# Substitutions in a helical minibinder against TsaB

The target is TsaB, the dimerization subunit of the tRNA (adenosine(37)-N6)-threonylcarbamoyltransferase complex, from a Verrucomicrobiota bacterium. Its binding site is a largely helical surface bordered by a loop, and the binder is a 64-residue design with two helices. All structures and effects on binding described here come from computation, not from measurement.

Target sequence: MKILAIEFSSAQKSVAVFRSDWSDENSQEILETGERSTHALAMIEEILRQSQLEREQVDCLAIGLGPGSYTGIRSAIALAQGWELARPPGSLNLLGISSMEALAAQAQIEGILGSVALMVDAQRNEFYLAEYEVSSEAFRPTTALSLASFEEVQQRQTAGAQLAGPGAPKRFPGSRNLFPHAAGVARLAASRSDFILAEKLQPIYLRETAFVKAPARPTL

Starting binder: SKEERIKELQKKAKKEEKKIEKEIKEVEDSDDDDDDKEEKIQALRKKLEKLGENFIKSLSKILQ

The two are predicted to dock like this:
Amino acid sequence: MKILAIEFSSAQKSVAVFRSDWSDENSQEILETGERSTHALAMIEEILRQSQLEREQVDCLAIGLGPGSYTGIRSAIALAQGWELARPPGSLNLLGISSMEALAAQAQIEGILGSVALMVDAQRNEFYLAEYEVSSEAFRPTTALSLASFEEVQQRQTAGAQLAGPGAPKRFPGSRNLFPHAAGVARLAASRSDFILAEKLQPIYLRETAFVKAPARPTL
Amino acid sequence: SKEERIKELQKKAKKEEKKIEKEIKEVEDSDDDDDDKEEKIQALRKKLEKLGENFIKSLSKILQ
Repeated sequence: MKILAIEFSSAQKSVAVFRSDWSDENSQEILETGERSTHALAMIEEILRQSQLEREQVDCLAIGLGPGSYTGIRSAIALAQGWELARPPGSLNLLGISSMEALAAQAQIEGILGSVALMVDAQRNEFYLAEYEVSSEAFRPTTALSLASFEEVQQRQTAGAQLAGPGAPKRFPGSRNLFPHAAGVARLAASRSDFILAEKLQPIYLRETAFVKAPARPTL
Repeated sequence: SKEERIKELQKKAKKEEKKIEKEIKEVEDSDDDDDDKEEKIQALRKKLEKLGENFIKSLSKILQ
């Protein structure tokens, strides 16, 4: 099974290939850090070259769905739509993977163990928050994903949870800076078979945006 | 903005996709024999492939 993963939900963008038909070096990853540009085709072309794959040989395309950068996540979904359209029907399987679960996988890799609180900035001084129990062998969620205030996140850290996430130390001193990785997305996808059409891929988003009232333009 | 450009690109691609899919259905429902249908459908599926490739290229330029 040959999996291409795309993780664009944070300032550290990544693509990865996982080849289950290889016993050694079966995972390759490329990172690009930056806020303004994403060289998506260049990253994908290079990761396929490193993995000795042509694009047509990819069996599964796995997408990090967030939470995180809405524009980044929607861009990755749009790439998946283009790939699905370019392939013969049924030749490419698509999966959506939680970027929070990818963060938990990365916490495990980086030795952030025990009671771990994973956070992602949700703007307006709010944060996506999910808590995990993480060991060297496994990780499991201990809470559902929720939208939390700054004070609620701070309380978790004060109570002794290891707080981690993209840019976390800038908001919460003593926390760990941690990014979701496309390599983690690919490995999570390798054990899944709940394939969907690209039109069913949606960003993970908990906040209902109250519309600011526009001047008197009612719909039908 | 990047978001608006991506949305416009998606809208254009979806409109063209629906047009090609409608043409495929018209061929499937036609009086043509099976060999002629298969040839026409294959040409239309190549159009879908090209649409997807062009969409990816255009999207990648927007993201740069």

The site centres on the target helix running from Tyr70 to Ala86, with the loop from Arg36 to His39 and the residues Leu41 and Arg55 alongside. Every substitution is in the binder, and each variant is built on the best design so far.

## The two helices along the target helix

For p.Ile56Asp, the predicted effect on binding is strongly unfavorable relative to the starting design. Ile56, in binder helix 2, lies against the target's Leu41, Gly82 and Trp83, whereas the aspartate variant cannot be placed reliably on the target. A carboxylate on this nonpolar patch would probably give up its water without finding a partner. Isoleucine stays.

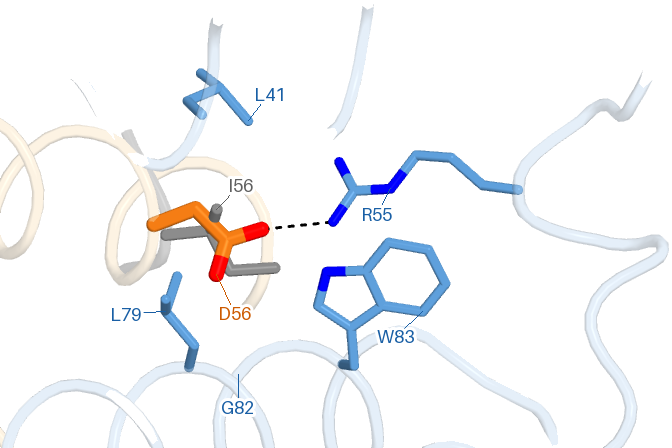
Position 56 is shown for p.Ile56Asp near the target's Leu41, Gly82 and Trp83, with the old side chain gray, the new one orange and target residues blue. Each close-up shows one of several predicted models, with close polar atoms joined by dashes; some don't hold up in repeat predictions, and the text doesn't count them.

The next variant combines p.Glu3Trp, p.Lys14Pro and p.Leu51Phe, and is predicted to be a looser binder than the best design so far. Binder position 3 exchanges contact with the target's Thr71 for Tyr70 and Arg74, position 14 grazes the target's Gln81 instead of Glu199, and position 51 remains on the target's Leu85. The binder's Ala13 and Gln10 gain contact with the target's Gln81 and Ala78, respectively, but Gln10 loses its hydrogen bond to Gln81. Proline may distort helix 1, although no single substitution can be blamed. None is retained.

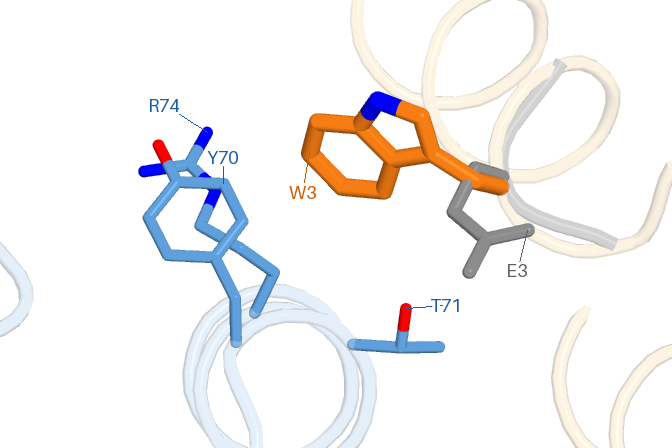
The p.Glu3Trp substitution is shown with the target's Tyr70, Thr71 and Arg74.

The p.Leu48Lys variant is expected to bind more tightly than the best design so far. Both side chains rest on the target's Leu85, so the contacts do not explain the gain. Plausibly, lysine's methylene groups cover the leucine while its charged tip stays in water. This variant becomes the best design so far.

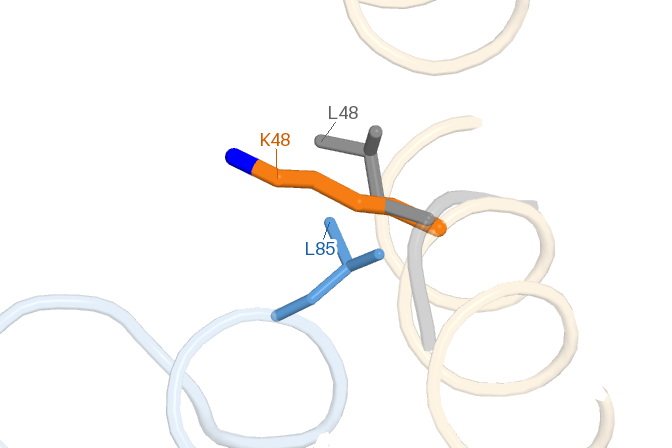
The p.Leu48Lys substitution is shown with the target's Leu85.

## Helix 1 and the C-terminus

When p.Lys11Ala is assessed, the computed binding is about as strong as that of the best design so far. Neither lysine nor alanine at this helix 1 position keeps a steady contact with the target, which fits the neutral result. Lysine is kept.

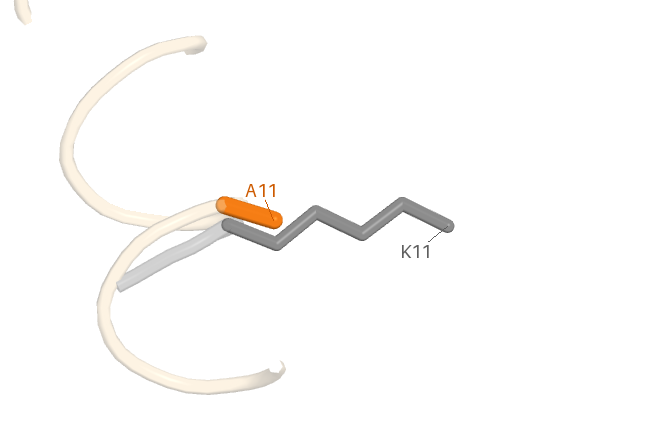
The p.Lys11Ala substitution is shown, with no target residue close enough to be drawn.

The p.Gln64Leu substitution likely makes the binder looser, according to the prediction. The C-terminal glutamine leans on the target's His39, while leucine only brushes Ser37, Thr38 and His39. The binder's Ile56 picks up contact with the target's Leu41, but its Lys2 loses a hydrogen bond to the backbone of the target's Arg36. Glutamine may be the better match for this polar loop, and it remains.

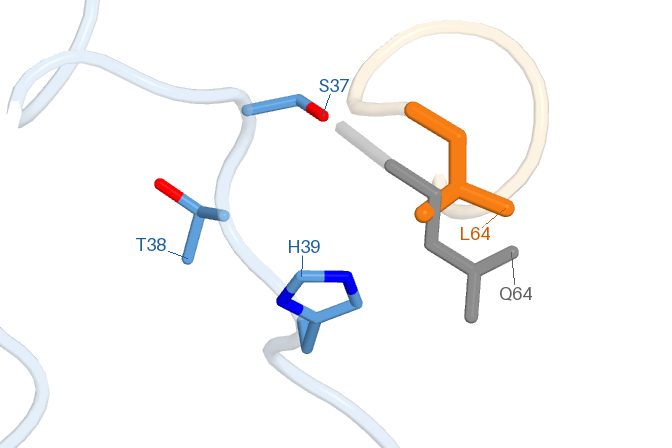
The p.Gln64Leu substitution is shown beside the target's Ser37, Thr38 and His39.

With p.Ile6Lys, the predicted verdict on binding is unfavorable. Ile6 in binder helix 1 sits lightly against the target's Ser75 and Ala78, and lysine forms a hydrogen bond to Ser75 instead. That bond probably fails to repay the cost of bringing a charge into a partly enclosed spot. The substitution is discarded.

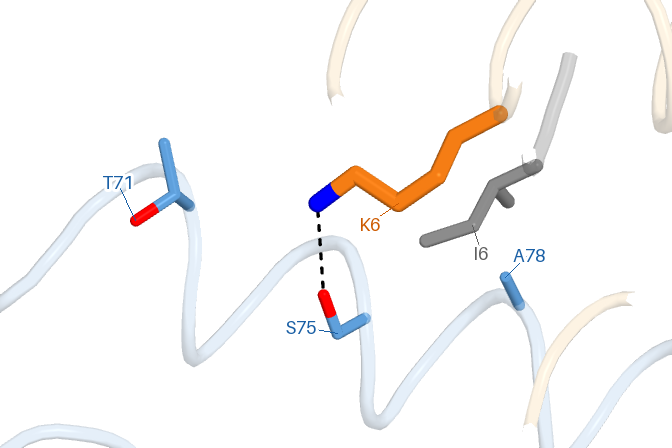
The p.Ile6Lys substitution is shown with the target's Thr71, Ser75 and Ala78.

## The surface from Ser75 to Ala86

Evaluated together, p.Ile6Leu, p.Glu17Leu and p.Leu59Tyr give a far looser predicted binder than the best design so far. Beforehand, binder Ile6 skims the target's Ser75 and Ala78, Glu17 meets the target's Leu85, and Leu59 fits against the target's Ala78 and Leu79. Afterwards, no dependable binding arrangement emerges. Tyrosine may be too large for position 59, but its effect cannot be separated from the others, and all three are dropped.

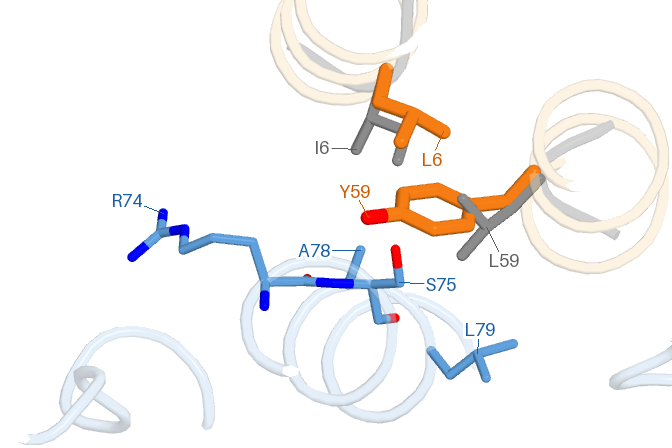
The p.Leu59Tyr and p.Ile6Leu substitutions are shown near the target's Arg74, Ser75, Ala78 and Leu79, with the variant laid onto the earlier design's pose.

A variant carrying p.Glu17Tyr, p.Phe55Trp and p.Ile56Lys is expected to bind far less tightly than the best design so far. The original binder residues cover the target's Leu85 (Glu17), Ala78 and Gly82 (Phe55), and Gly82 and Trp83 (Ile56); the variant's placement is uncertain. Like aspartate earlier, lysine at position 56 would bring charge onto a nonpolar patch, though the larger rings at 17 and 55 could also contribute. The set is not retained.

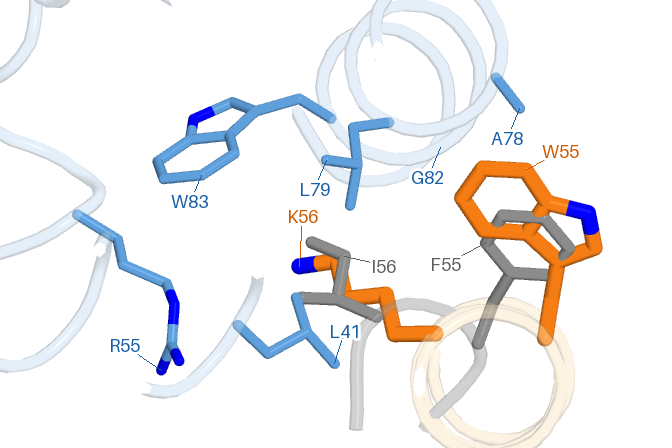
The p.Phe55Trp and p.Ile56Lys substitutions are shown with the target's Leu41, Arg55, Ala78, Leu79, Gly82 and Trp83.

For the combination of p.Ile6Ser, p.Gly52Tyr and p.Leu59Phe, computed binding is much weaker than for the best design so far. Binder Gly52 lies just within reach of the target's Gly82, Leu85 and Ala86, while Ile6 and Leu59 flank the target's Ala78. The variant has no well-defined position on the target. Rings at 52 and 59 may hold the helices apart, and serine removes nonpolar surface, but the causes are not isolated. None is carried forward.

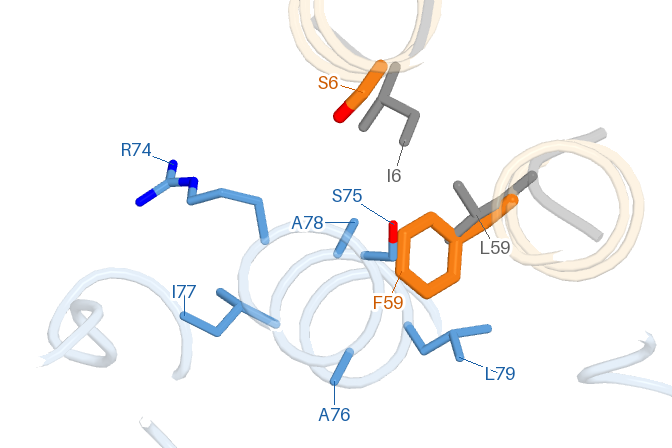
The p.Leu59Phe and p.Ile6Ser substitutions are shown beside target residues Arg74 to Leu79, with the variant laid onto the earlier design's pose.

## The loop and helix 2

The p.Gln64Tyr substitution is predicted to loosen binding relative to the best design so far. Tyrosine spreads over the target's Ser37, Thr38 and His39, where glutamine meets only His39, and binder Gln10 settles against the target's Gln81. However, the binder's hydrogen bonds from Lys2 to the target's Arg36 and from the Leu63 backbone to the target's Thr38 disappear, as does the contact of binder Glu49 with the target's Ala86. Both replacements of Gln64 thus seem to disturb how the binder's ends sit on the loop. Glutamine stays.

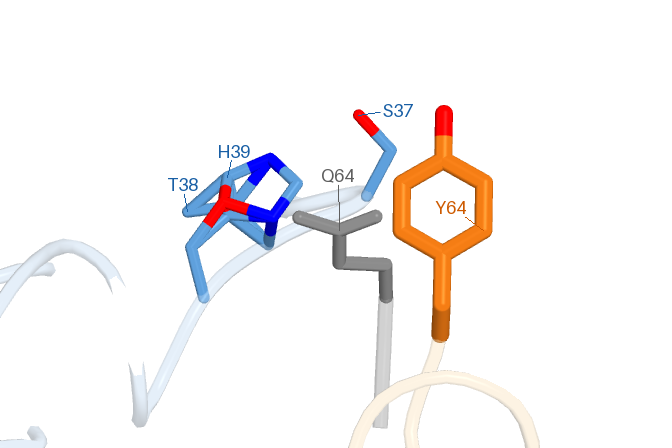
The p.Gln64Tyr substitution is shown beside the target's Ser37, Thr38 and His39.

Looking at p.Lys47Gln, the predicted effect on binding is essentially neutral. This helix 2 position makes no lasting contact with the target as either residue, so its charge appears to matter little. The best design so far is unchanged.

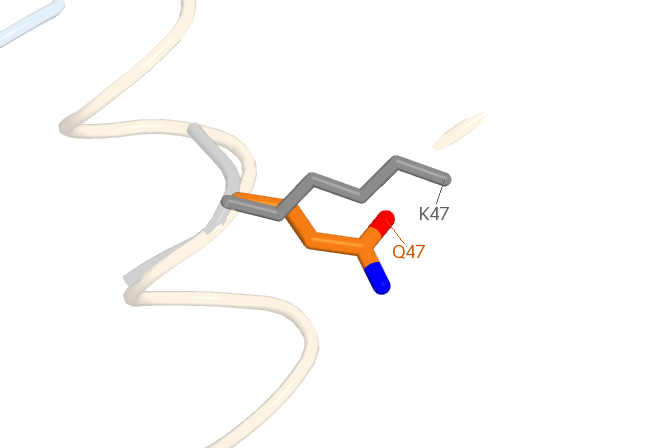
The p.Lys47Gln substitution is shown, with no target residue near enough to be drawn.

The variant evaluated next has p.Glu17Lys, p.Glu49Gln and p.Leu59Ile, and is predicted to be a tighter binder than the best design so far. Binder position 17 stays on the target's Leu85, position 49 eases away from the target's Ala86, and position 59 keeps the target's Ala78 and Leu79. The binder's Ile6 now rests firmly against the target's Ser75. Isoleucine's different branching might improve the fit, and the loss of two negative charges might help, but no one substitution can take the credit. All three are carried forward.

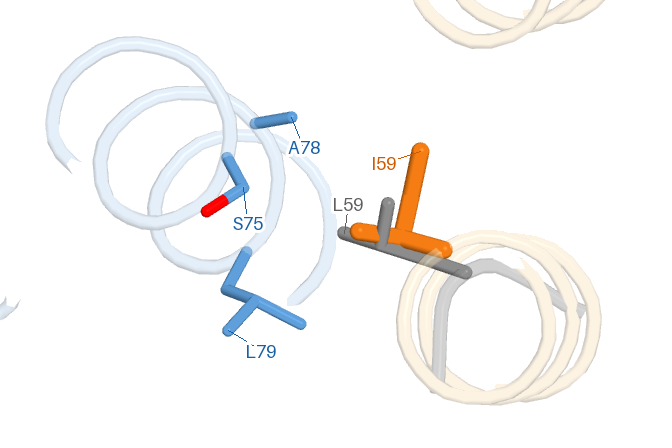
The p.Leu59Ile substitution is shown with the target's Ser75, Ala78 and Leu79.

## The polar border and neighboring positions

The p.Ala13Arg variant should, by prediction, bind about as well as the best design so far. Alanine in binder helix 1 has no steady partner, whereas arginine reaches the target's Gln81 and Leu85 and forms a salt bridge with its Glu199. The cost of ordering and desolvating a long, flexible side chain may cancel these contacts. Alanine is kept.

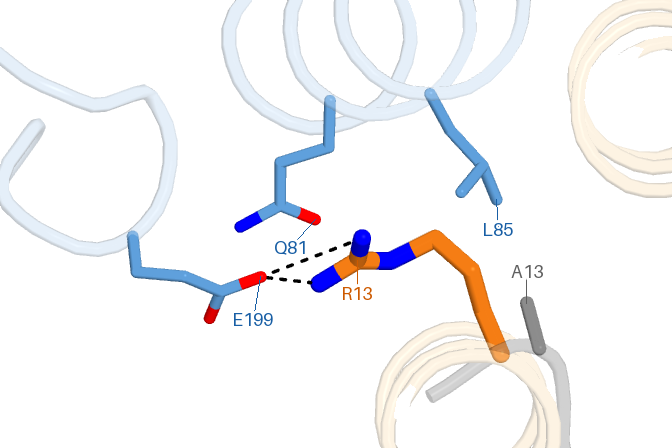
The p.Ala13Arg substitution is shown with the target's Gln81, Leu85 and Glu199.

Binding is next assessed for p.Glu3Thr, and is computed to be about as strong as before. By this stage binder Glu3 lies against the target's Tyr70 and Thr71 and hydrogen-bonds to Thr71. Threonine preserves that bond and the Tyr70 contact, and binder Lys7 moves against the target's Arg74. A small hydroxyl-bearing side chain therefore seems sufficient, but the substitution is not adopted.

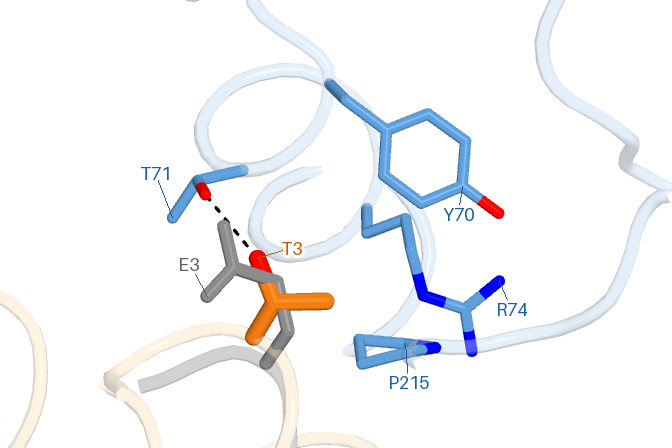
The p.Glu3Thr substitution is shown with the target's Tyr70, Thr71, Arg74 and Pro215.

Together, p.Glu3Thr, p.Lys7Ile and p.Ile59Leu are predicted to make the binder looser than the best design so far. Thr3 behaves as it does alone, binder position 7 only grazes the target's Arg74 either way, and position 59 still covers the target's Ala78 and Leu79. These contacts offer no clear explanation. Since p.Glu3Thr alone is neutral, suspicion falls on positions 7 and 59, which would be consistent with a preference for Ile59 without proving it. The variant is set aside.

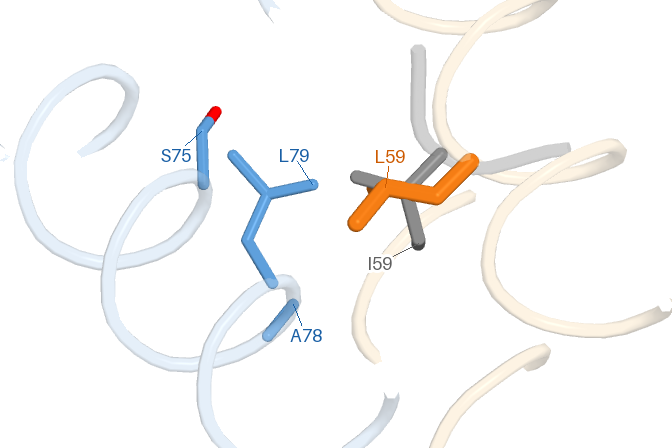
The p.Ile59Leu substitution is shown with the target's Ser75, Ala78 and Leu79.

For p.Glu53Lys, the predicted verdict on binding is neutral. The salt bridge from binder Glu53 to the target's Arg55 is lost, and lysine merely brushes the target's Ala86, while binder Glu3 gains a hydrogen bond to the backbone of the target's Thr71. The bridge may contribute little, as is common for ion pairs exposed to water, or the new bond may offset its loss. Glutamate remains.

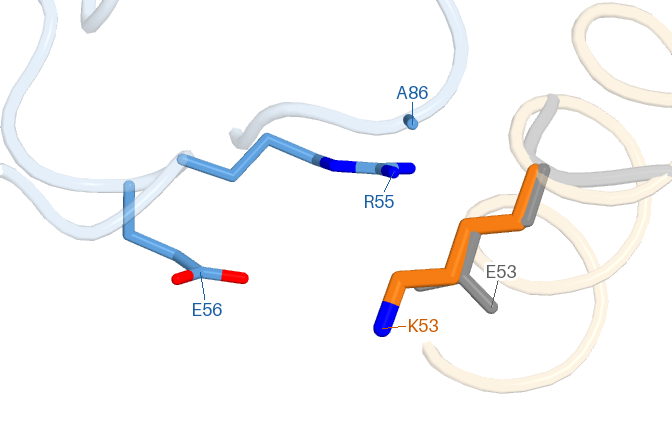
The p.Glu53Lys substitution is shown with the target's Arg55, Glu56 and Ala86.

Evaluating p.Gln10Asn gives a looser predicted binder than the best design so far. Binder Gln10 lies across the target's Ala78 and hydrogen-bonds to its Gln81, whereas asparagine keeps only a faint contact with Gln81. The same amide on a side chain one methylene shorter apparently cannot span the gap. Glutamine is retained.

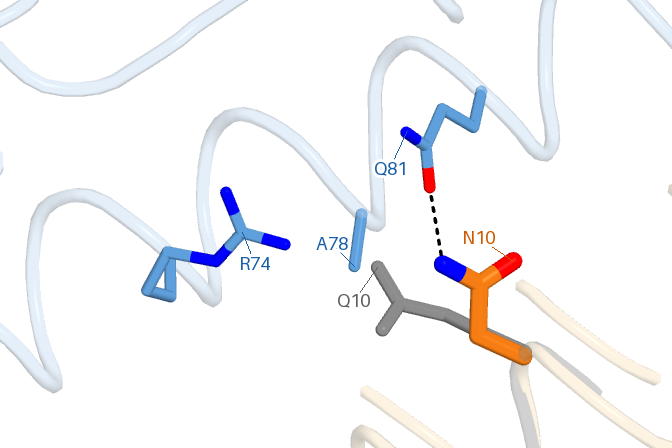
The p.Gln10Asn substitution is shown with the target's Arg74, Ala78 and Gln81.

The variant with p.Gln10Phe, p.Lys48Trp and p.Phe55Val is expected to bind far less tightly than the best design so far. The binder shifts on the target. Phe10 meets the target's Gln81 and Gly82 without the former hydrogen bond, and Val55 leaves the target's Ala78 and Gly82 for Leu85. Trp48, in place of lysine's side-chain contact with the target's Leu85, bonds to that residue's backbone and touches the target's Pro88. Binder Lys2, Ile6 and Leu51 lose their holds on the target's Arg36, Ser75 and Leu85, respectively, and binder Glu53 approaches the target's like-charged Glu56. Moving aromatic bulk from position 55 to 10 and 48 may unseat the binder, though the individual effects are unknown. None is kept.

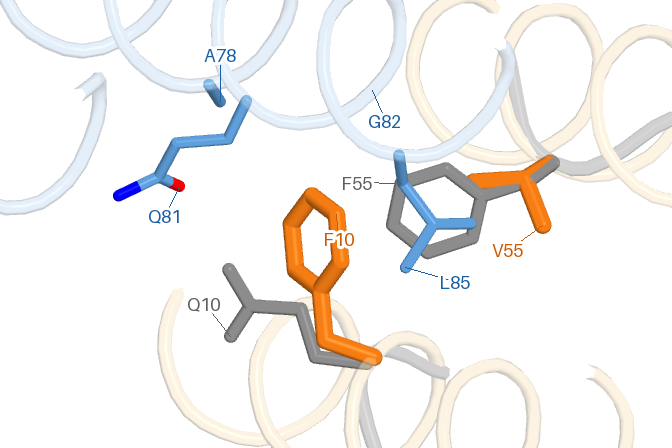
The p.Gln10Phe and p.Phe55Val substitutions are shown with the target's Ala78, Gln81, Gly82 and Leu85, with the old binder laid onto the new pose.

## The resulting complex

The best design overall carries p.Glu17Lys, p.Leu48Lys, p.Glu49Gln and p.Leu59Ile. It is predicted to bind far better than the starting design, and its interface is modelled with confidence.

Final binder: SKEERIKELQKKAKKEKKKIEKEIKEVEDSDDDDDDKEEKIQALRKKKQKLGENFIKSISKILQ

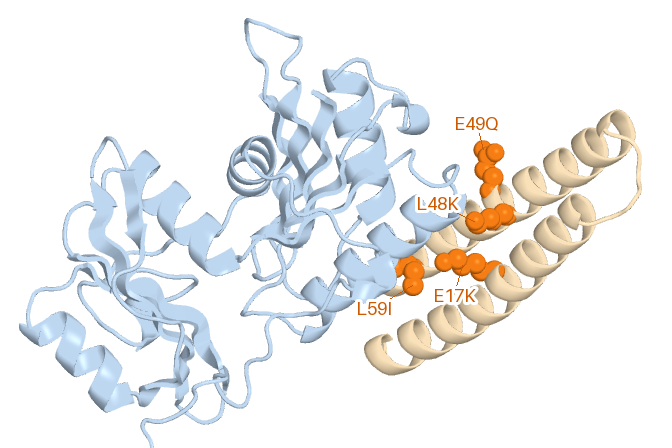
The whole final complex is shown, with the target pale blue, the binder pale orange and side chains that differ from the start as orange spheres.

## What the target wants from a binder

The predictions favor a nonpolar helix face, formed by binder Phe55, Ile56 and Ile59, over the target's Ala78, Leu79, Gly82 and Trp83, with binder Ile6 and Leu63 against the target's Ser75. Around the target's Leu85, they favor lysine over leucine at binder position 48, accompanied in the final design by Lys17 and Leu51.

The favored polar contacts include a full-length glutamine at binder position 10, reaching the target's Gln81. They also include Gln64, which accompanies the hydrogen bonds from binder Lys2 and Leu63 to the target's loop backbone. Binder position 3 accepts glutamate or threonine as a partner for the target's Thr71. Positions 11, 13, 47 and 53 tolerate the substitutions tested, and neither adding a salt bridge at 13 nor removing one at 53 appreciably alters predicted binding.

The predictions argue against charge at binder positions 6 and 56, against shortening Gln10, and against leucine or tyrosine at 64. More tentatively, because the evidence comes from combined substitutions, they disfavor aromatic rings at 52 and 59, resizing Phe55, and proline within helix 1.